The binder covered a patch on the C2 domain of rat synaptotagmin-5 made mostly of loops, where a cluster of aspartates lies beside exposed arginines and a phenylalanine.

Target sequence: QLGRLQYSLDYDFQTGQLLVGILQAEGLAALDLGGSSDPYVSVYLLPDKRRRHETKVHRQTLNPHFGETFAFKVPYVELGGRVLVMAVYDFDRFSRNDAIGEVRVPMSSVNLGRPVQAWR

Starting design, a minibinder of 92 residues: SSNAGLTEPERRARHMRGARRKRRRYFRKLSTAELEDQLAANADIKEEIKAAIVILAKGGSAAAKEELRFEQDDFEMVNAAFAFIRMLLRQR

The two are predicted to dock like this:
Amino acid sequence: QLGRLQYSLDYDFQTGQLLVGILQAEGLAALDLGGSSDPYVSVYLLPDKRRRHETKVHRQTLNPHFGETFAFKVPYVELGGRVLVMAVYDFDRFSRNDAIGEVRVPMSSVNLGRPVQAWR
Amino acid sequence: SSNAGLTEPERRARHMRGARRKRRRYFRKLSTAELEDQLAANADIKEEIKAAIVILAKGGSAAAKEELRFEQDDFEMVNAAFAFIRMLLRQR
Repeated sequence: QLGRLQYSLDYDFQTGQLLVGILQAEGLAALDLGGSSDPYVSVYLLPDKRRRHETKVHRQTLNPHFGETFAFKVPYVELGGRVLVMAVYDFDRFSRNDAIGEVRVPMSSVNLGRPVQAWR
Repeated sequence: SSNAGLTEPERRARHMRGARRKRRRYFRKLSTAELEDQLAANADIKEEIKAAIVILAKGGSAAAKEELRFEQDDFEMVNAAFAFIRMLLRQR
């Protein structure tokens, strides 16, 4: 799309948590040509839109290295009904944040028998 | 439209121009009441920036110096935003 996002997925059966790693992005588009962006990633599991995690903002880069991991407490058997959303925003301190792009991963499409790392 | 071949100051300037252009497009879409709300919100942010600059200027670490540069850029941008919003309000 407008670049790619490297993420990881793992399920911790001892705690009942999905672990989502937001590792880095590459080739993000500047929303106005010729600039850079101040990206951050908002992470949530549909249908729940209220429990969100956000990475730190990385200033003035189209290739941020986030390196952050978030946990969602969800029973393993219920994951198949969820969709992971990793939405990338361009932070703006003085107006509104604009969406750069997003990655959606239906959890029914993921085999969590072992840790997963992917680019999208 | 890439940053290839630009110095660090030139890349910063290009980023700031792009951010300013994006904000101006957004502000033009706002009603008079929304623009007045935006001025008030940005005034609070401007005070936060001024306070952060005072604190960071006392730090000597590379991290503090980098944060100071971002706050100084934000100070320039908030002033530009004030000027532009006030120009829009004057026209209405």

Binder helix 1 ran across the target's D32–D38 loop and its aspartates D90, D92 and D98. Helices 2 and 3 gathered around target R93 and F94, with helix 3 also reaching R59. All structures and outcomes here were computed rather than measured, each outcome reflecting how a structure prediction model rated that variant's interface.

## Variant 1: R11P/I45L/D74G

Binder R11 in helix 1 grazed target Q60, and I45 in helix 2 rested against target R93 and F94. D74 in helix 3 formed salt bridges with target R59 and R93 and touched F94. With all three replaced, the variant ranked far worse than the start and could not be placed reliably. The lost carboxylate may be responsible, though proline and glycine also tend to destabilize helices.

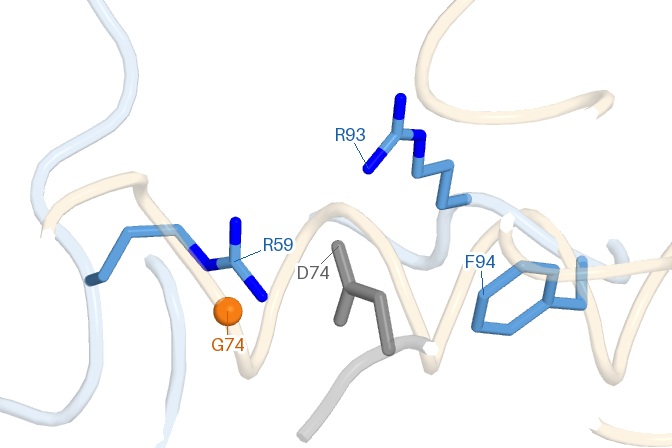
D74G overlaid on the earlier pose, with the old side chain gray, the new residue orange and target R59, R93 and F94 blue. These views use one predicted model apiece and draw its polar contacts as dashes; a bond that most other predictions lack is treated as absent in the text.

## Variant 2: K22R

Binder K22, in helix 1, paired with target D90 and D98. The modelled interface deteriorated sharply with arginine, leaving no trustworthy pose. Since the charge was unchanged, the site may have room for lysine's compact amine but not for a broad guanidinium group.

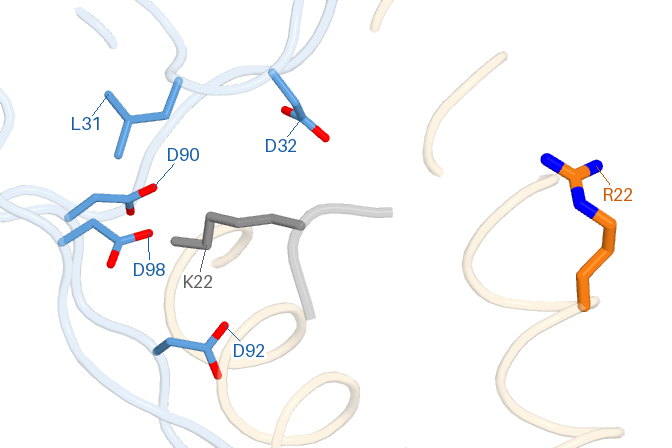
K22R superimposed on the earlier pose, near target D32, D90, D92 and D98.

## Variant 3: R12M/R14V/A19L

Along helix 1, R12 lay against target Q60 and R14 against target G34, while A19 just reached target D32. The combination ranked far worse, and its placement was uncertain. Hydrophobic side chains plausibly suit these polar loops poorly, but no single substitution can be blamed.

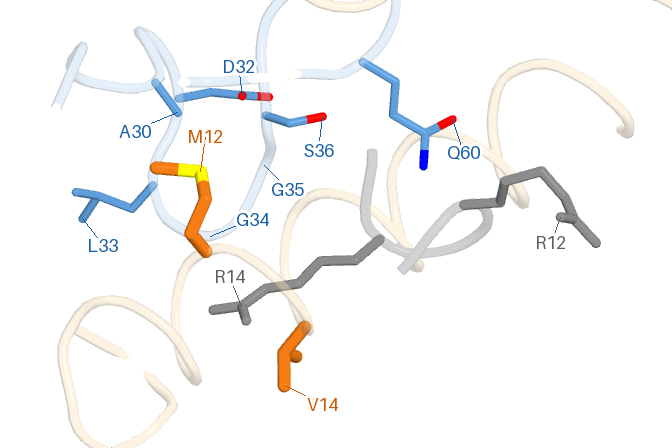
R14V and R12M on the earlier pose, beside the target's D32–S36 stretch and Q60.

## Variant 4: F70W

The ring of binder F70, in helix 3, leaned on target R59. Tryptophan caused a large deterioration in the modelled interface. There was no dependable pose to inspect, but the indole may simply be too bulky for this position.

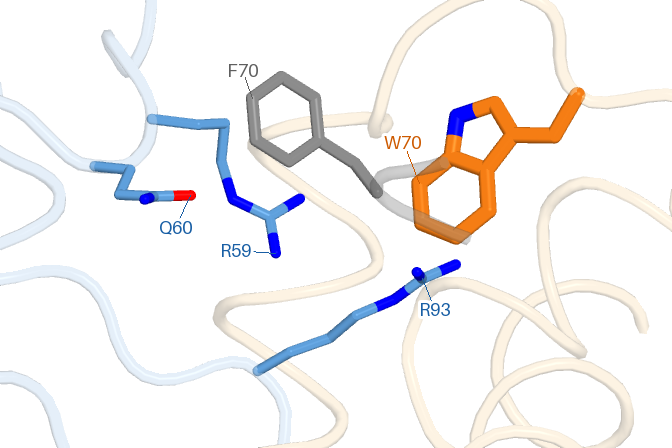
F70W laid over the earlier pose, with target R59, Q60 and R93.

## Variant 5: R17K/R23H/F70N

In helix 1, R17 had no consistent partner, whereas R23 formed a salt bridge with target D92 and lay against F94. Binder F70 touched target R59. The modelled interface improved, and this variant became the running best.

H23 hydrogen-bonded to target D92 while still packing against D92 and F94, and N70 stayed on target R59. Binder K22 gave up its salt bridge to target D90, settled against D92 and hydrogen-bonded to the R96 backbone. Binder E48 gained a salt bridge with target R93. The benefit may lie in this rearranged polar network, though it cannot be assigned to one substitution.

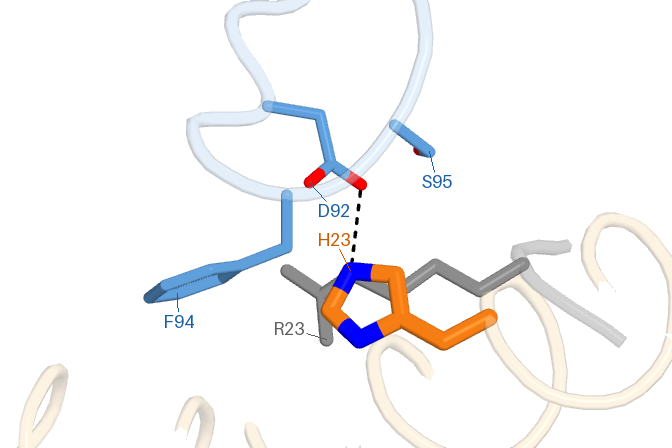
R23H with target D92, F94 and S95.

## Variant 6: E71L

Binder E71, in helix 3, made a salt bridge with target R93. The leucine variant ranked far worse than the new running best. L71 only brushed that arginine, which suggests that the guanidinium needs a polar partner here.

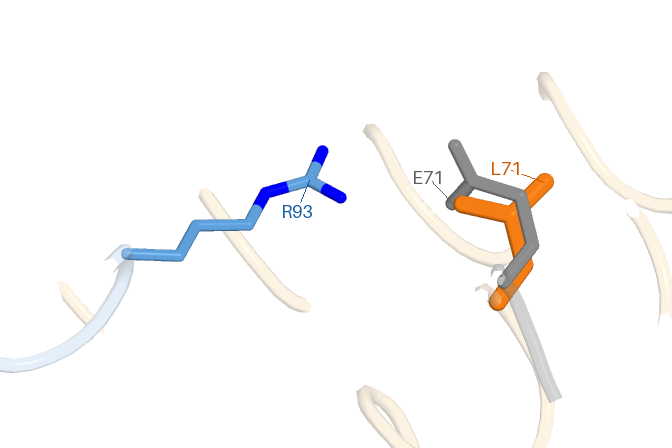
E71L next to target R93.

## Variant 7: R14P/N70A/D74G

Binder R14 contacted target G34, N70 contacted target R59, and D74 bridged target R59 and R93 beside F94. The modelled interface deteriorated severely, and the binder's position became unreliable. As in variant 1, D74G came with a proline in helix 1, so lost charge pairing and a disturbed helix both remain possible causes.

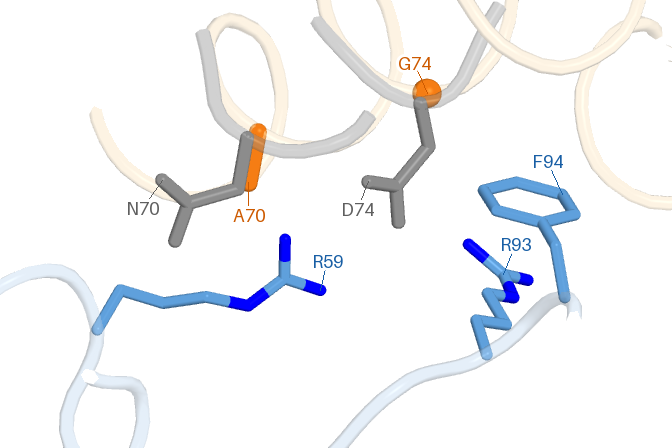
D74G and N70A mapped onto the earlier pose, with target R59, R93 and F94.

## Variant 8: A19K

In the running best, A19 of helix 1 made no lasting contact with the target. Lysine ranked better and was carried forward. K19 formed salt bridges with target D38 and D90 and a hydrogen bond to the F91 backbone. Its length probably let it deliver a positive charge to aspartates beyond alanine's reach, including the one that binder K22 had released.

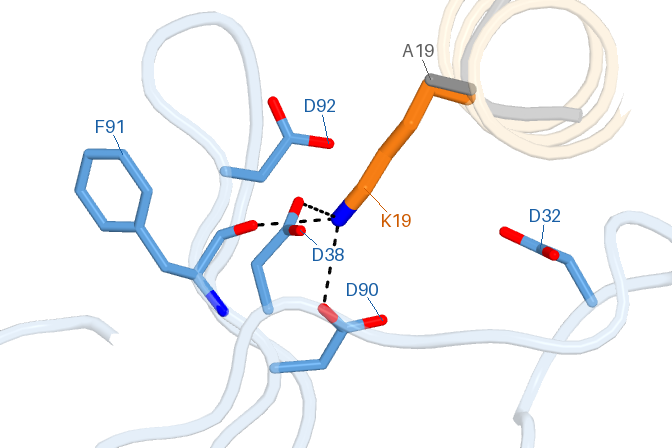
A19K among target D32, D38, D90, F91 and D92.

## Variant 9: E8Y/R14H/D74Y

Early in helix 1, E8 skimmed target Q60 and R14 sat against target G34, while D74 in helix 3 paired with target R59 and R93. This variant ranked far worse.

The pose shifted. H14 hydrogen-bonded to the backbone of target D32, L33 and G35, and Y8 remained peripheral. Y74 lay against target R59 with the salt bridges gone, and binder I45 and I49 slipped off target F94 and R93, respectively. Losing the aspartate is a likely cause, although it was not tested alone.

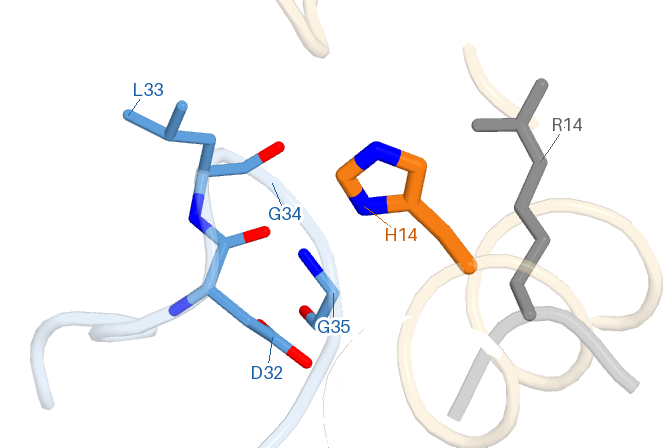
R14H alongside target D32, L33, G34 and G35.

## Variant 10: H15Y/M77E/Q91E

H15 in helix 1 hydrogen-bonded to target D38 and touched S36, S37 and Q60. In helix 3, M77 lay against target F94, and Q91 had no regular contact. The ranking was essentially unchanged, so the running best stood.

Y15 kept a hydrogen bond to target D38, E77 still met target F94, and binder K19 added a salt bridge to target D92. The new side chains apparently did much the same work as the old.

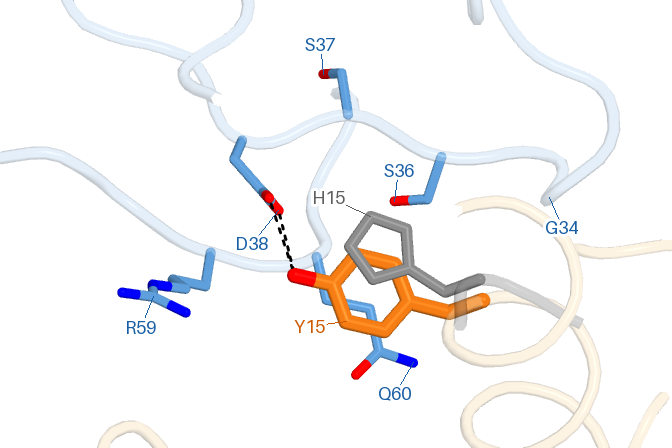
H15Y with target S36, S37, D38 and Q60.

## Variant 11: N3T/K19F/I45Y

Binder N3, in the N-terminal loop, brushed target G34 and G35. K19 engaged target D38, D90 and F91, and I45 lay against target R93 and F94. Replacing them made the modelled interface much worse, with no credible pose. Phenylalanine cannot form lysine's salt bridges, and tyrosine might crowd the target loop, so either could have contributed.

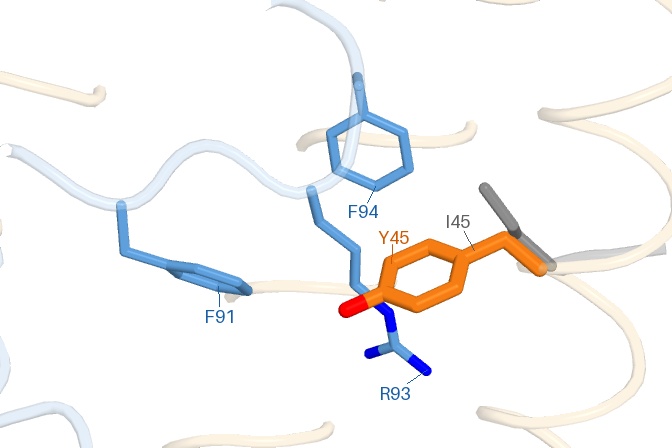
I45Y placed on the earlier pose, near target F91, R93 and F94.

## Variant 12: H15R

Binder H15, hydrogen-bonded to target D38 beside S36 and S37, was now changed alone. Arginine ranked worse. R15 lay against target D32 and Q60 without that hydrogen bond, and binder K19 lost its links to target D90 and F91. A long cation one helical turn from K19 may disturb that lysine in a way the histidine and tyrosine rings did not.

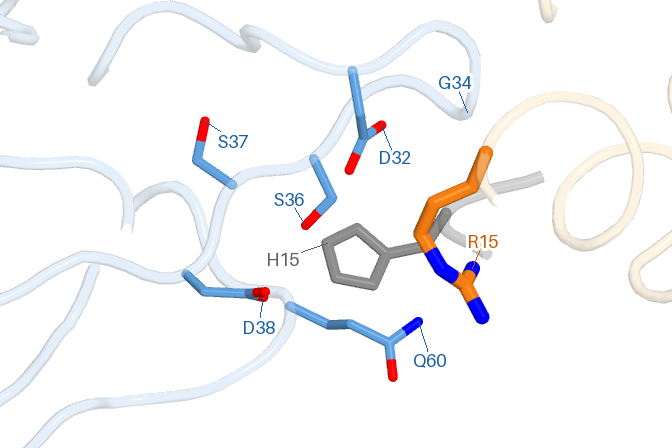
R15 of the H15R variant amid target D32, S36, S37, D38 and Q60.

## Variant 13: F27W/N42I/N70I

F27 in helix 1 and N42 in helix 2 were at the fringe of target F94, and N70 rested on target R59. The modelled interface deteriorated. W27 and I42 stayed marginal and I70 still touched the same arginine, so the contacts do not explain the decline.

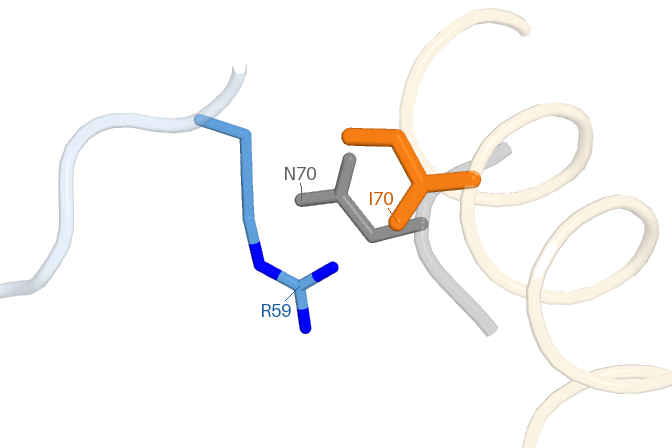
N70I beside target R59.

## Variant 14: N3Y/K19E/H23L

Binder N3 lightly touched target G34 and G35, K19 paired with target D38 and D90, and H23 hydrogen-bonded to target D92. The result ranked far below the running best.

E19 put a negative charge close to target D38, D90 and D92, making repulsion the likeliest explanation. However, L23 also lost the hydrogen bond while keeping its packing, and Y3 had no stable contact. Binder K22 returned to target D90 at the expense of its bonds to D92 and R96.

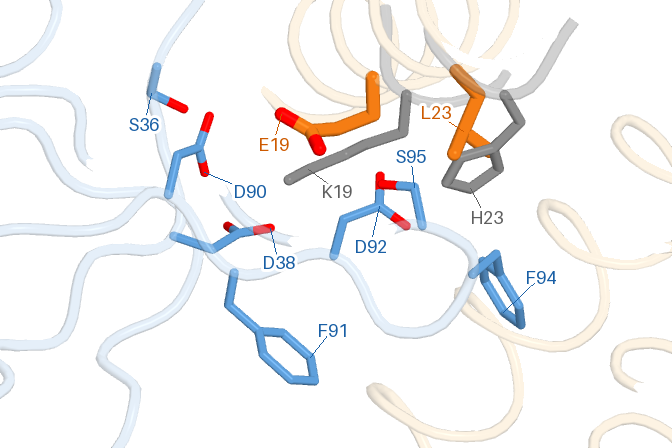
K19E and H23L with target D38, D90, D92 and F94.

## Variant 15: E71Q

Binder E71, a salt-bridge partner of target R93, was exchanged for its amide. The modelled interface held about level, and the substitution was not kept. Q71 hydrogen-bonded to target R93, while binder Q38 lost its hydrogen bond to the target F94 backbone. Set beside E71L, this suggests that a polar contact matters more here than a formal charge.

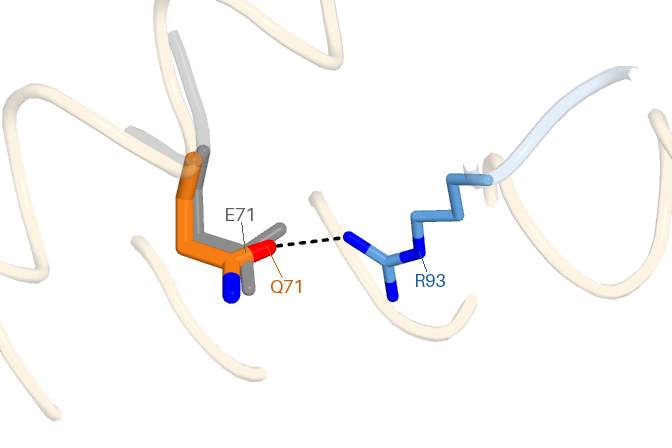
E71Q and target R93.

## Variant 16: R12Q/R21L/Y26D

On helix 1, R12 grazed target Q60, R21 lay against target L33, and Y26 covered target S95 and R96. The variant ranked far worse and had no well-defined pose. Y26D removed a ring and brought an acid toward the target's aspartates, a plausible penalty that cannot be separated from the other substitutions.

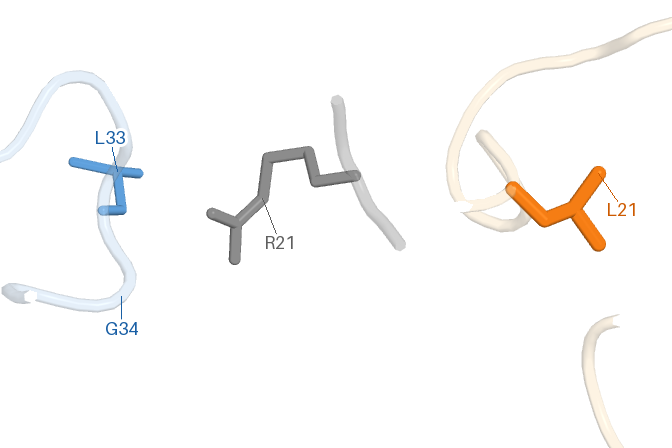
R21L overlaid on the earlier pose, by target L33 and G34.

## Variant 17: R12S/H15K/K22S

Binder R12 was at the edge of target Q60, and H15 hydrogen-bonded to target D38. K22 held target D92, D98 and the R96 backbone. A steep deterioration of the modelled interface followed.

S12 remained marginal and K15 formed a salt bridge with target D38, but S22 made no persistent contact. As with H15R, binder K19 lost its hydrogen bond to target F91. Serine is probably too short to stand in for K22, and the cation at position 15 may have added to the cost.

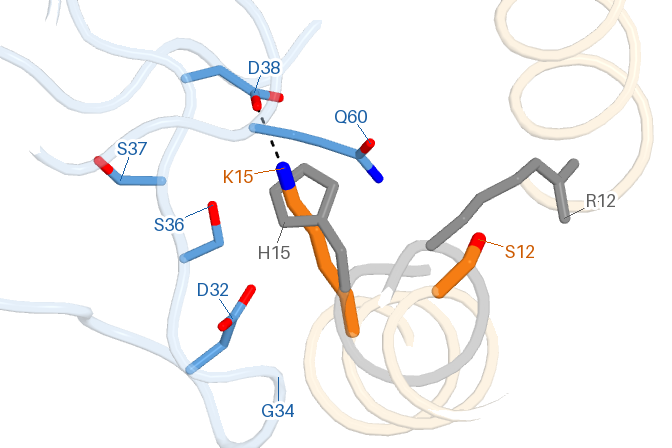
H15K and R12S near target S36, D38 and Q60.

## Variant 18: R12N

Binder R12, with its glancing contact to target Q60, was substituted on its own. The variant ranked about the same and was not carried forward. N12 touched that glutamine just as lightly, and binder Y26 lost contact with target R96. The arginine at position 12 seems to have contributed little to the running best.

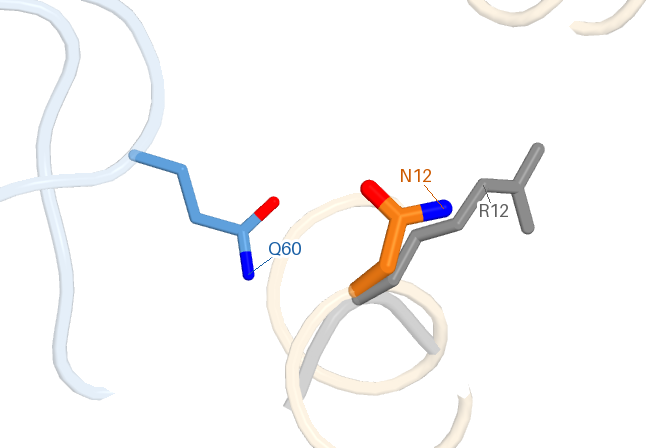
R12N beside target Q60.

## Variant 19: I49V

Binder I49, in helix 2, rested against target R93. Valine made no appreciable difference to the modelled interface, leaving the running best in place. The shorter V49 scarcely reached the arginine, so this packing appears to be dispensable.

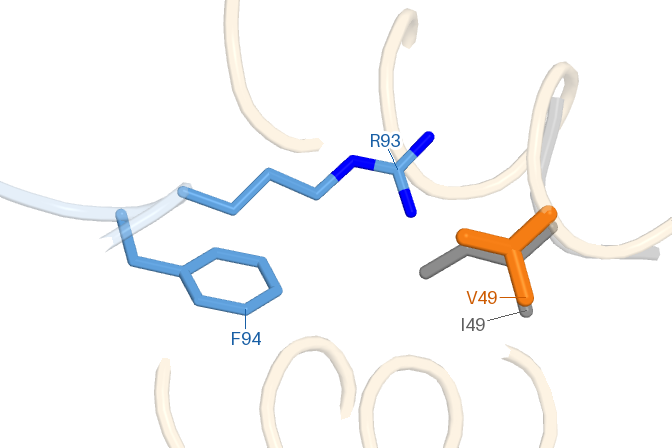
I49V with target R93 and F94.

## What the target wants from a binder

The best design overall was variant 8, which carried R17K/A19K/R23H/F70N. It ranked far better than the start, and its interface was predicted with confidence.

Final sequence: SSNAGLTEPERRARHMKGKRRKHRRYFRKLSTAELEDQLAANADIKEEIKAAIVILAKGGSAAAKEELRNEQDDFEMVNAAFAFIRMLLRQR

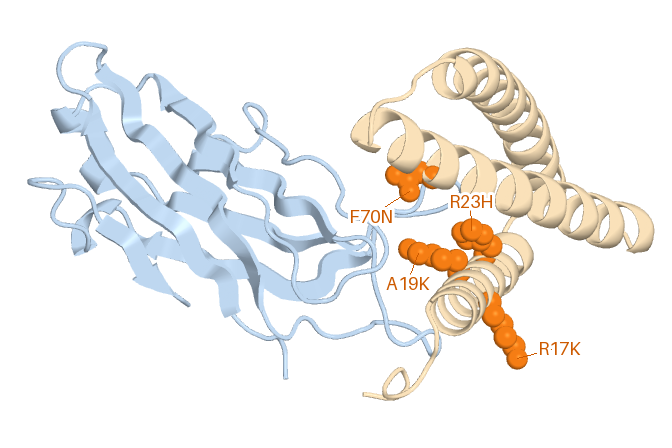
The final complex, with the target pale blue, the binder pale orange and side chains that differ from the start as orange spheres.

On helix 1, the predictions favor lysines at 19 and 22, reaching target D38, D90, D92 and D98. Single substitutions support both: lysine outranked alanine at 19 and far outranked arginine at 22. Position 15 appears to suit a ring that can hydrogen-bond to target D38, either histidine or tyrosine. Binder H23 and N70 belong to the favored design, but they arrived together with K17, and their separate contributions are unknown.

On helices 2 and 3, the predictions favor polar partners for target R59 and R93. These were glutamate or glutamine at binder position 71 and probably aspartate at 74, supported by E48. Binder I45, M77 and V78 supplied packing around target F94, while positions 12 and 49 tolerated smaller side chains.

The predictions argue against arginine at binder positions 15 and 22, tryptophan at 70 and leucine at 71. Less directly, because the substitutions came in combination, they also disfavor an acid or aromatic at 19, serine at 22, the loss of D74 and prolines in helix 1.